The target is an EexN family lipoprotein from Flavobacteriales, possibly a single domain of it: MKFKLFSIFALAIFATSSCSDPDAWDDEKKQVLIDKCDTEIYDCDCYVKTTVEAFPKAQDYNKTLENESANADAVEAYYQKLDGCMTE

The starting binder is a nanobody of 118 residues: QVQLVESGGGLVQPGGSLRLSCVDSRSIFSAYLLNWYRQAPGKERELVAALSSGGKTKYADSVKGRFTISRDNAKNTVYLQMRDLKPEDTAVYYCNLKNIARPEYSPWGQGTQVTVSS

Predicted complex (target, then binder):
């Protein structure tokens, strides 16, 4: 045998973390929004788009909506933006 | 801690009118999506009317032109004005003041019975 080349393909185990960016609107967080959407009232693609535009950081969405009374103006402004997503 | 109190139901003849009321004690009432649902015996609960904080409305086809949803933010009260009532409007009527972001915090009350019969 003329040569022993160790082709060590290091198995690059990319540890994909579901928490890599807590501010990002990843597919899982968007699916949570879809699941909350009332399909009788809203176009849910519009609902998701409007939500992401209103809260570019996902953690701001959660923080704002966890205490609606403390954030009443922001909550009302967000809910009024959702009027554009109401179906007939 | 949410307390929804529906009232104004009753027995009425076909063609009659009723006004339903629903009172909520929450401090951000003006921000909520306000809804009336109804459930007839043996049927699924259905959306009757919705009113957004921005004043946009939606009605079930079966009630358009006969029912009007409105609110009084000073009284934390949502109304359903029902006119030209028909036997098929017979149901228990529920208000639901939807927390859009956290729908699990949108409990249902006991409802108010509307019966339309001659």
């Amino acid at each position: 045998m003329k040569f022993k080349l160790f082709s060590i393909f290091a198995l690059a185990i990319f540890a994909t973390s579901s928490c890599s960016d807590p501010d990002a609107w990843d597919d899982e967080k968007k699916q949570v929004l879809i699941d909350k959407c009332d399909t009788e009232i809203y176009d849910c693609d519009c609902y998701v788009k409007t939500t992401v535009e209103a809260f570019p950081k996902a953690q701001d969405y959660n923080k704002t909506l966890e205490n609606e009374s403390a954030n009443a103006d922001a909550v009302e402004a967000y809910y009024q933006k959702l009027d554009g997503c109401m179906t007939e | 801690q949410v307390q929804l109190v529906e009232s104004g139901g009753g027995l009425v003849q076909p063609g009659g009118s009723l006004r339903l009321s629903c009172v909520d004690s929450r401090s951000i009432f003006s921000a909520y999506l306000l809804n009336w649902y109804r459930q007839a015996p043996g049927k699924e609960r259905e959306l009757v009317a919705a009113l957004s904080s921005g004043g946009k409305t939606k009605y079930a086809d079966s009630v358009k032109g006969r029912f009007t949803i409105s609110r009084d933010n000073a009284k934390n009260t949502v109304y359903l004005q029902m006119r030209d009532l028909k036997p098929e409007d017979t149901a228990v009527y529920y208000c639901n003041l939807k927390n859009i972001a956290r729908p699990e915090y949108s409990p249902w009350g006991q409802g108010t019975q509307v019966t339309v019969s001659s």

Residues are numbered sequentially along each chain, not by an antibody scheme. All structures and binding outcomes here are computer predictions rather than measurements.

The site is largely helical, with acidic side chains surrounding nonpolar ones. The binder's CDR1 lies against target Glu68, Ser69, Ala72 and Glu76 and also reaches Ile41 and Tyr42. CDR2 hydrogen-bonds to target Asp83, Glu40 and Thr87, while CDR3 runs from target Lys36 and Asp38 across to Tyr79. The starting design serves as the current lead until a variant improves on it.

The binder bearing isoleucine 100 to threonine, in CDR3, is predicted to perform like the current lead, which stays in place. Ile100 packs against target Tyr42, Tyr47, Tyr79 and Leu82, whereas threonine keeps only Tyr47. A new hydrogen bond from binder Tyr37 to target Asp38 may offset the lost packing.

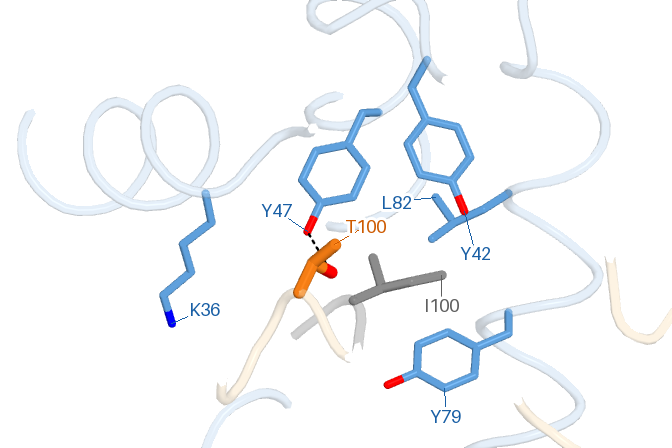
Isoleucine 100 to threonine near target Tyr42, Tyr47, Tyr79 and Leu82, with the old side chain gray, the new one orange and target residues blue. Each close-up shows one of several predicted models, with close polar atoms joined by dashes; the text follows the consensus of the predictions, so the two can differ.

Once serine 27 to threonine and serine 52 to isoleucine are made, the predicted interaction is severely undermined, and both are discarded. The serines, in CDR1 and CDR2, hydrogen-bond to target Ser69 and Asp83 respectively. Isoleucine has no hydroxyl to offer Asp83, a plausible cost, but the variant finds no reliable docking position, so its contacts cannot be examined.

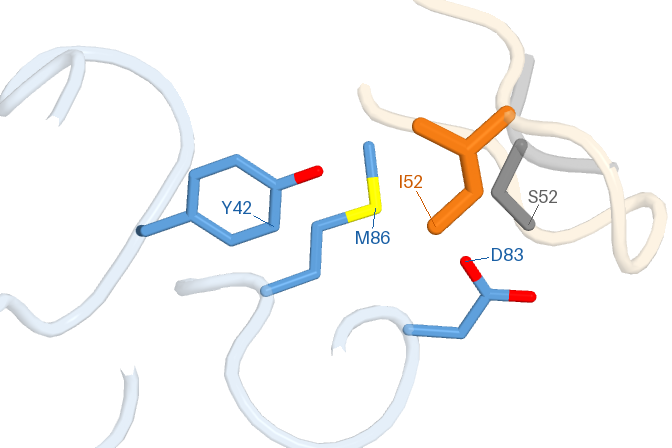
Serine 52 to isoleucine, with target Tyr42, Asp83 and Met86.

Introduced into CDR3, arginine 102 to histidine gives a greatly improved predicted affinity, and this variant becomes the current lead. Arginine only grazes target Leu65 and Glu66, while histidine hydrogen-bonds to the Leu65 backbone. The compact ring seems to place a donor where the long, flexible arginine does not. Binder Ala101 also gains packing on target Tyr79, although binder Ser27 loses its hydrogen bond.

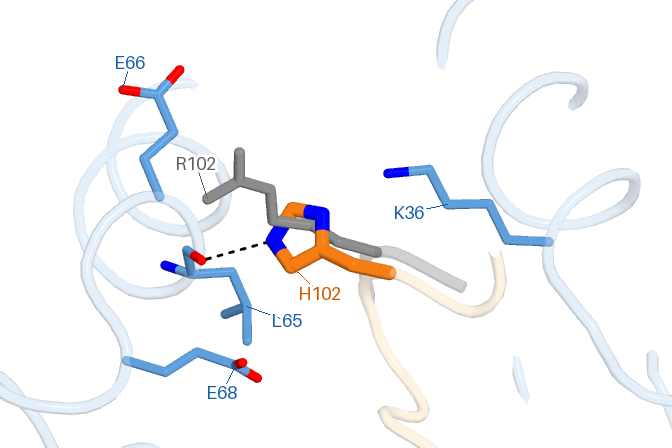
Arginine 102 to histidine, with target Lys36, Leu65, Glu66 and Glu68.

Carrying isoleucine 28 to leucine and alanine 31 to leucine, both in CDR1, the binder is predicted to bind better, and both swaps enter the current lead. Leu28 keeps isoleucine's contacts with target Glu68 and Ser69. Ala31 merely brushes target Tyr79, but leucine reaches across Val75, Glu76 and Tyr79. Covering that helical surface is a likely benefit, though the swaps are not tested separately.

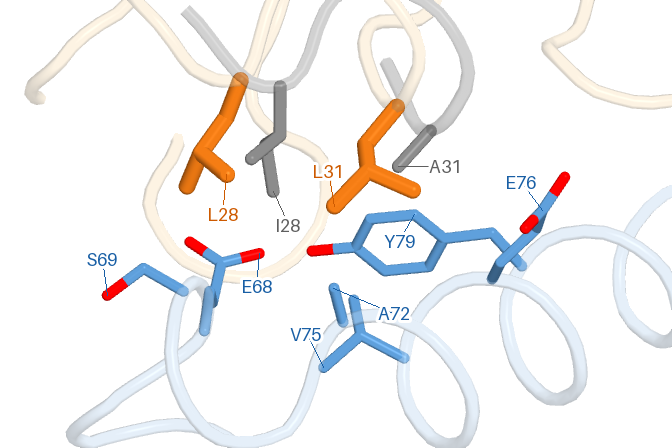
Isoleucine 28 to leucine and alanine 31 to leucine, with target Glu68, Ser69, Ala72, Val75, Glu76 and Tyr79.

Predicted binding, given isoleucine 100 to serine, drops, so isoleucine stays. Serine retains the contact with target Tyr79 and adds hydrogen bonds to Tyr42 and, through its backbone, Tyr47. Since threonine is tolerated, this aromatic patch may need some nonpolar bulk more than it needs extra hydrogen bonds.

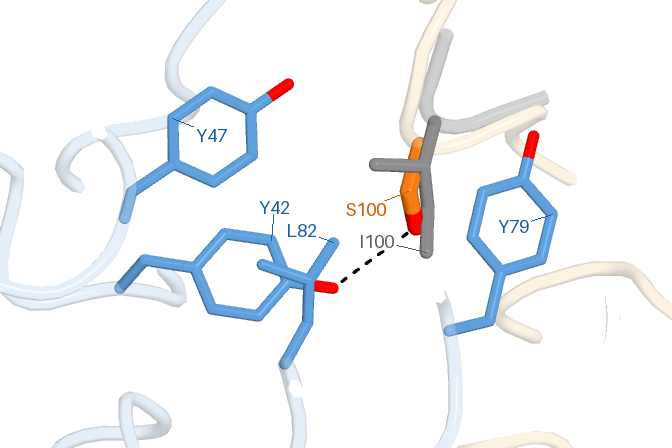
Isoleucine 100 to serine, with target Tyr42, Tyr47, Tyr79 and Leu82.

The binder bearing leucine 28 to valine and leucine 33 to aspartate is predicted to underperform the current lead and is set aside. The shorter valine keeps target Ser69 but loses Glu68. Asp33 trades packing on target Ile41 and Tyr42 for a hydrogen bond to Tyr42, bringing charge to a nonpolar spot. Either CDR1 swap could be responsible.

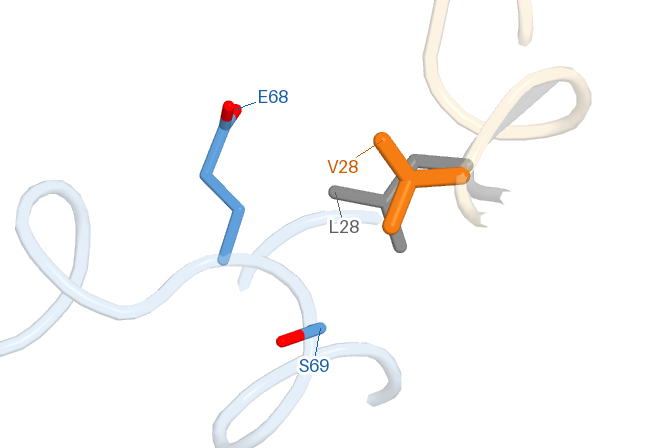
Leucine 28 to valine, with target Glu68 and Ser69.

Once tyrosine 59 to valine and proline 103 to glutamate are made, the modelled interaction is much weaker, and neither is kept. Position 59, in CDR2, has no stable target contact either way. Pro103 rests against target Lys36, and glutamate loses that contact without forming a salt bridge. Removing proline may also loosen CDR3, while valine could disturb the binder's own fold.

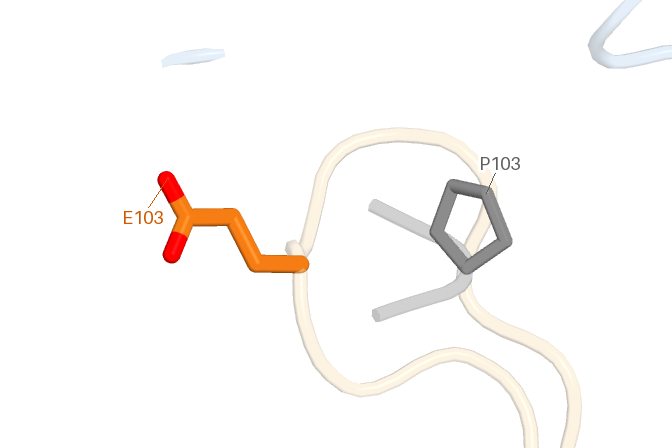
Proline 103 to glutamate, with the old binder overlaid on the new pose and no target residue near enough to be drawn.

Introduced into CDR3, lysine 98 to arginine leaves predicted affinity conserved, and the current lead stands. Both side chains form a salt bridge with target Asp38. Arginine also packs against it and hydrogen-bonds to the backbone of target Lys36, which suggests that the shared positive charge matters more than these additions.

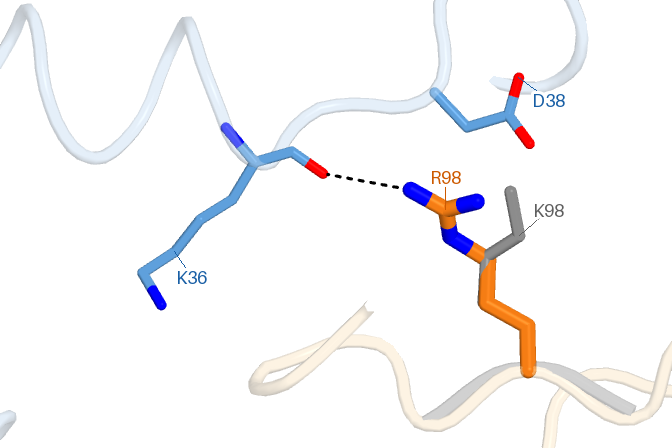
Lysine 98 to arginine, with target Lys36 and Asp38.

Carrying leucine 31 to isoleucine and lysine 58 to valine, the binder is expected to bind far worse, so both are dropped. Ile31 keeps target Val75 and Glu76 but misses Tyr79. In CDR2, Lys58 hydrogen-bonds to target Thr87 and the Glu40 backbone, whereas valine only packs on Met86. Losing this polar link between target loops probably contributes.

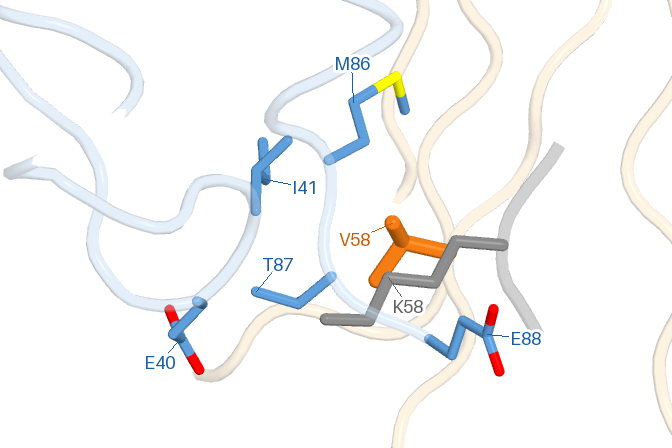
Lysine 58 to valine, with target Glu40, Ile41, Met86, Thr87 and Glu88.

Predicted binding, given leucine 33 to phenylalanine and glycine 54 to aspartate, falls steeply, and the current lead is retained. Phenylalanine keeps target Ile41 and Tyr42 and extends to Asp83 and Met86. In CDR2, Asp54 makes a backbone hydrogen bond to target Asp83 but sets a negative charge beside it, where glycine hardly touches. Binder Ser52 loses its bond to Asp83, consistent with crowding or repulsion.

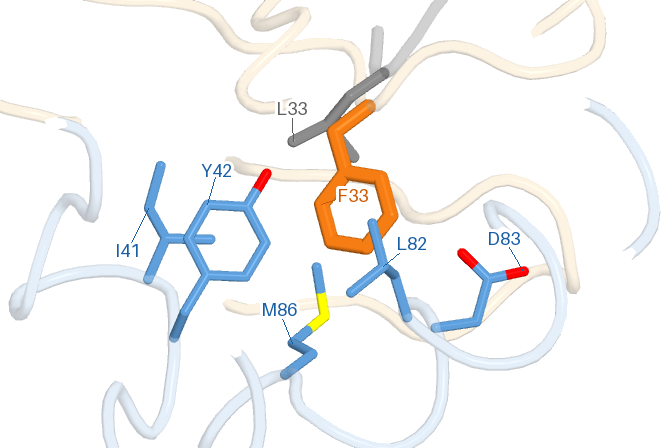
Leucine 33 to phenylalanine, with target Ile41, Tyr42, Leu82, Asp83 and Met86.

The binder bearing threonine 57 to aspartate and lysine 98 to arginine is predicted to match the current lead and does not replace it. Arg98 again pairs with target Asp38. Position 57, in CDR2, only skims target Met86 with either side chain, which may explain why it tolerates a charge.

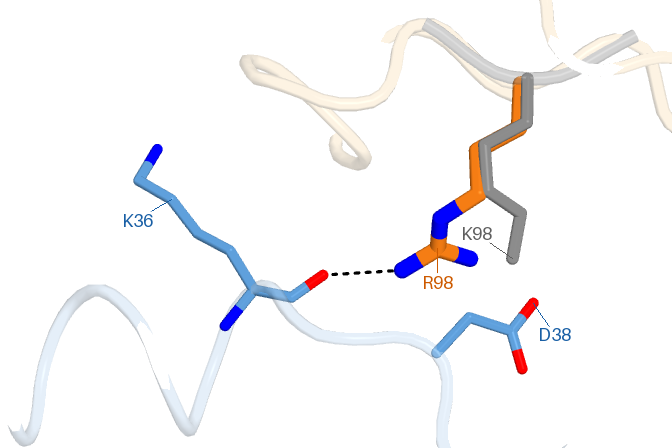
Lysine 98 to arginine, with target Lys36 and Asp38.

Once isoleucine 100 to proline is made, the predicted interaction is preserved, leaving the current lead unchanged. Proline still packs on target Tyr79 and gains a backbone hydrogen bond to Tyr47. Isoleucine, threonine and proline all offer more nonpolar surface than serine, so modest bulk seems to count for more than exact shape.

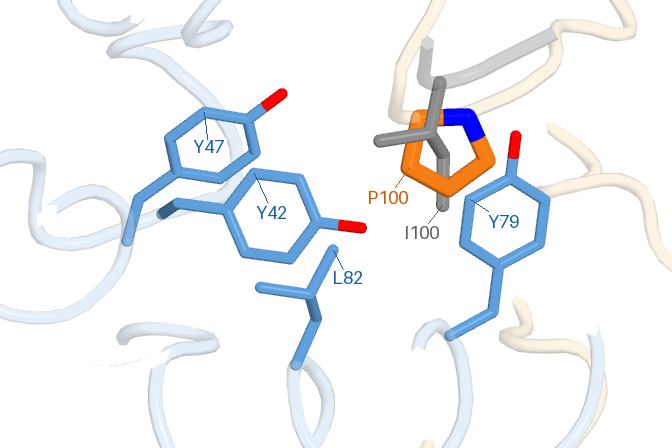
Isoleucine 100 to proline, with target Tyr42, Tyr47, Tyr79 and Leu82.

Introduced together, lysine 98 to arginine and asparagine 99 to aspartate give about the same predicted affinity, and the pair is not adopted. The salt bridge to target Asp38 persists. Asn99 hydrogen-bonds to target Glu68 and Tyr79, while aspartate keeps only the Tyr79 bond and brings a like charge near Glu68, apparently at little cost.

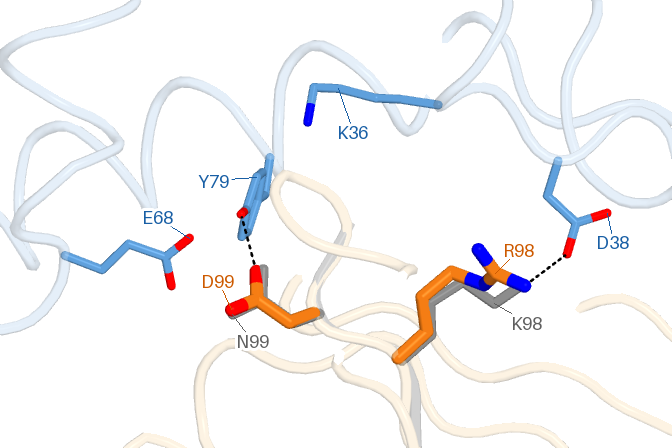
Lysine 98 to arginine and asparagine 99 to aspartate, with target Lys36, Asp38, Glu68 and Tyr79.

Carrying leucine 33 to phenylalanine and serine 52 to threonine, the binder is predicted to bind much worse and is passed over. Phe33 keeps target Ile41 and Tyr42, and Thr52 keeps the Asp83 hydrogen bond while adding packing on Asp83 and Met86. However, binder Leu31 and Ala101 both lose target Tyr79, suggesting that the added bulk shifts the binder.

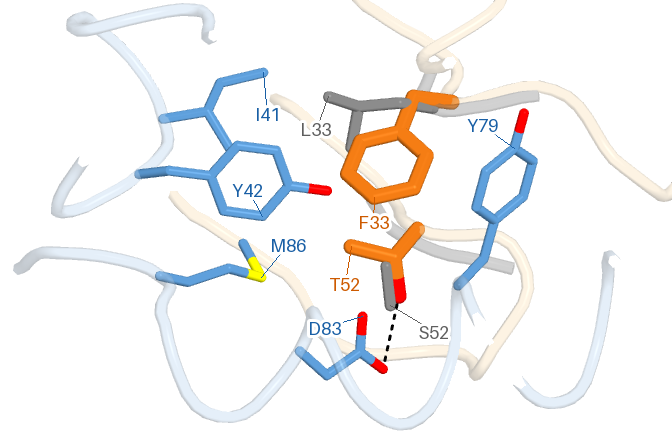
Leucine 33 to phenylalanine and serine 52 to threonine, with target Ile41, Tyr42, Tyr79, Asp83 and Met86.

Modelled binding, given leucine 31 to glutamine and leucine 33 to phenylalanine, drops sharply, so both leucines remain. The polar glutamine holds target Val75 but loses Glu76 and Tyr79, while Phe33 adds a contact with target Met86. Every variant containing Phe33 fares badly, which casts suspicion on the ring, although it never appears alone.

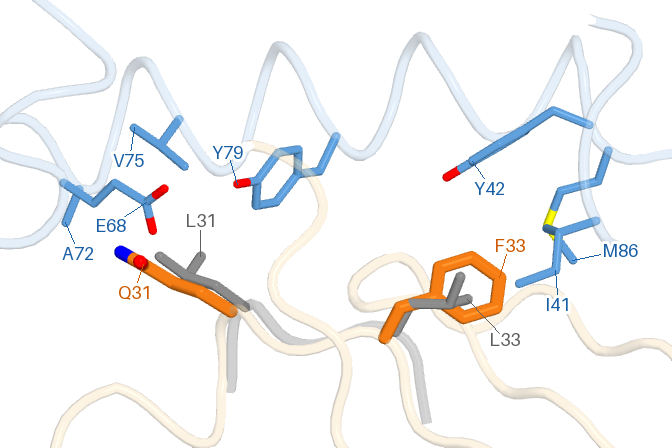
Leucine 31 to glutamine and leucine 33 to phenylalanine, with target Ile41, Tyr42, Glu68, Val75, Tyr79 and Met86.

The binder bearing tyrosine 59 to aspartate and proline 103 to threonine is predicted to fall short of the current lead and is not kept. Threonine packs on target Lys36 as proline does, and position 59 still has no lasting target contact. The contacts do not explain the loss, which may arise within the binder.

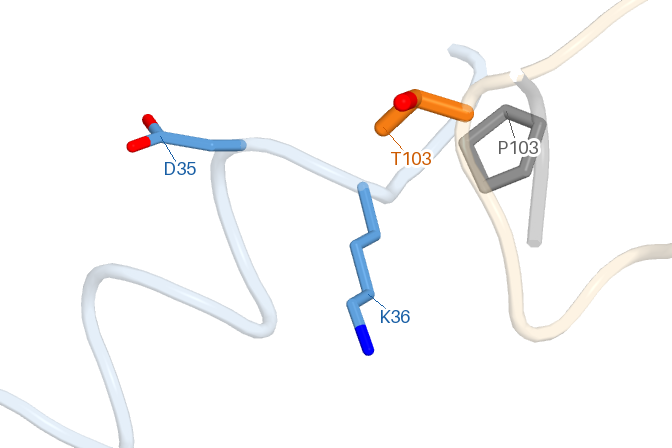
Proline 103 to threonine, with target Asp35 and Lys36.

Once leucine 34 to lysine and asparagine 99 to aspartate are made, the predicted interaction is strengthened, and this variant becomes the current lead. Position 34, in CDR1, makes no consistent target contact before or after. Asp99 again bonds to target Tyr79 and sits near the like-charged Glu68, but binder His102 now hydrogen-bonds to Glu68 and packs on target Leu65. Asp99 brings no gain when paired with Arg98, so Lys34 may help indirectly, though neither swap is isolated.

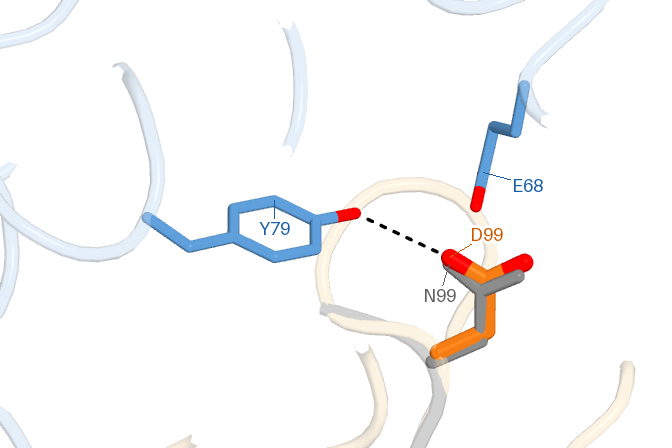
Asparagine 99 to aspartate, with target Glu68 and Tyr79.

This lead is the best design overall, with a confidently modelled interface and far better predicted binding than the start. It carries Leu28, Leu31, Lys34, Asp99 and His102: QVQLVESGGGLVQPGGSLRLSCVDSRSLFSLYLKNWYRQAPGKERELVAALSSGGKTKYADSVKGRFTISRDNAKNTVYLQMRDLKPEDTAVYYCNLKDIAHPEYSPWGQGTQVTVSS

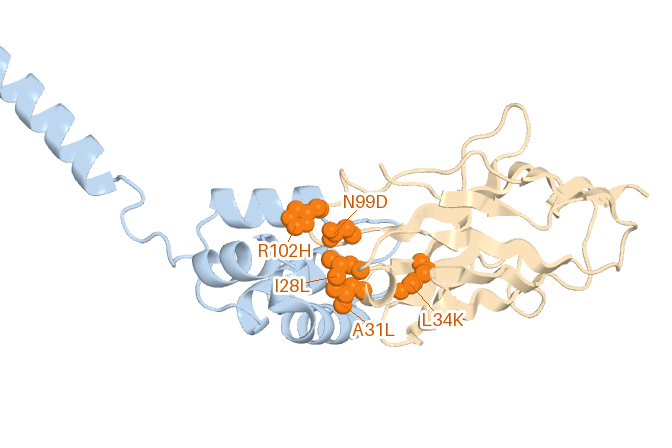
The final complex, with the target pale blue, the binder pale orange and side chains that differ from the start as orange spheres.

Against this target, the predictions favor nonpolar packing bordered by well-placed polar groups. The clearest gain is histidine at binder position 102, beside target Leu65 and Glu68. CDR1 does well with leucines at 28 and 31 along the helical surface from target Glu68 to Glu76, and at 33 against Ile41. In CDR3, they favor a positive charge at 98 for target Asp38, asparagine or aspartate at 99 to bond with Tyr79, and some nonpolar bulk at 100. In CDR2, Ser52 and Lys56 hold target Asp83, and Lys58 links Glu40 and Thr87.

The predictions disfavor serine at binder position 100. On the less certain evidence of paired swaps, they also argue against phenylalanine or aspartate at 33, larger side chains at 52, an acid at 54, and replacing Leu31, Lys58, Tyr59 or Pro103. Extra contacts alone are a poor guide here, since several variants gain them with no improvement in predicted binding.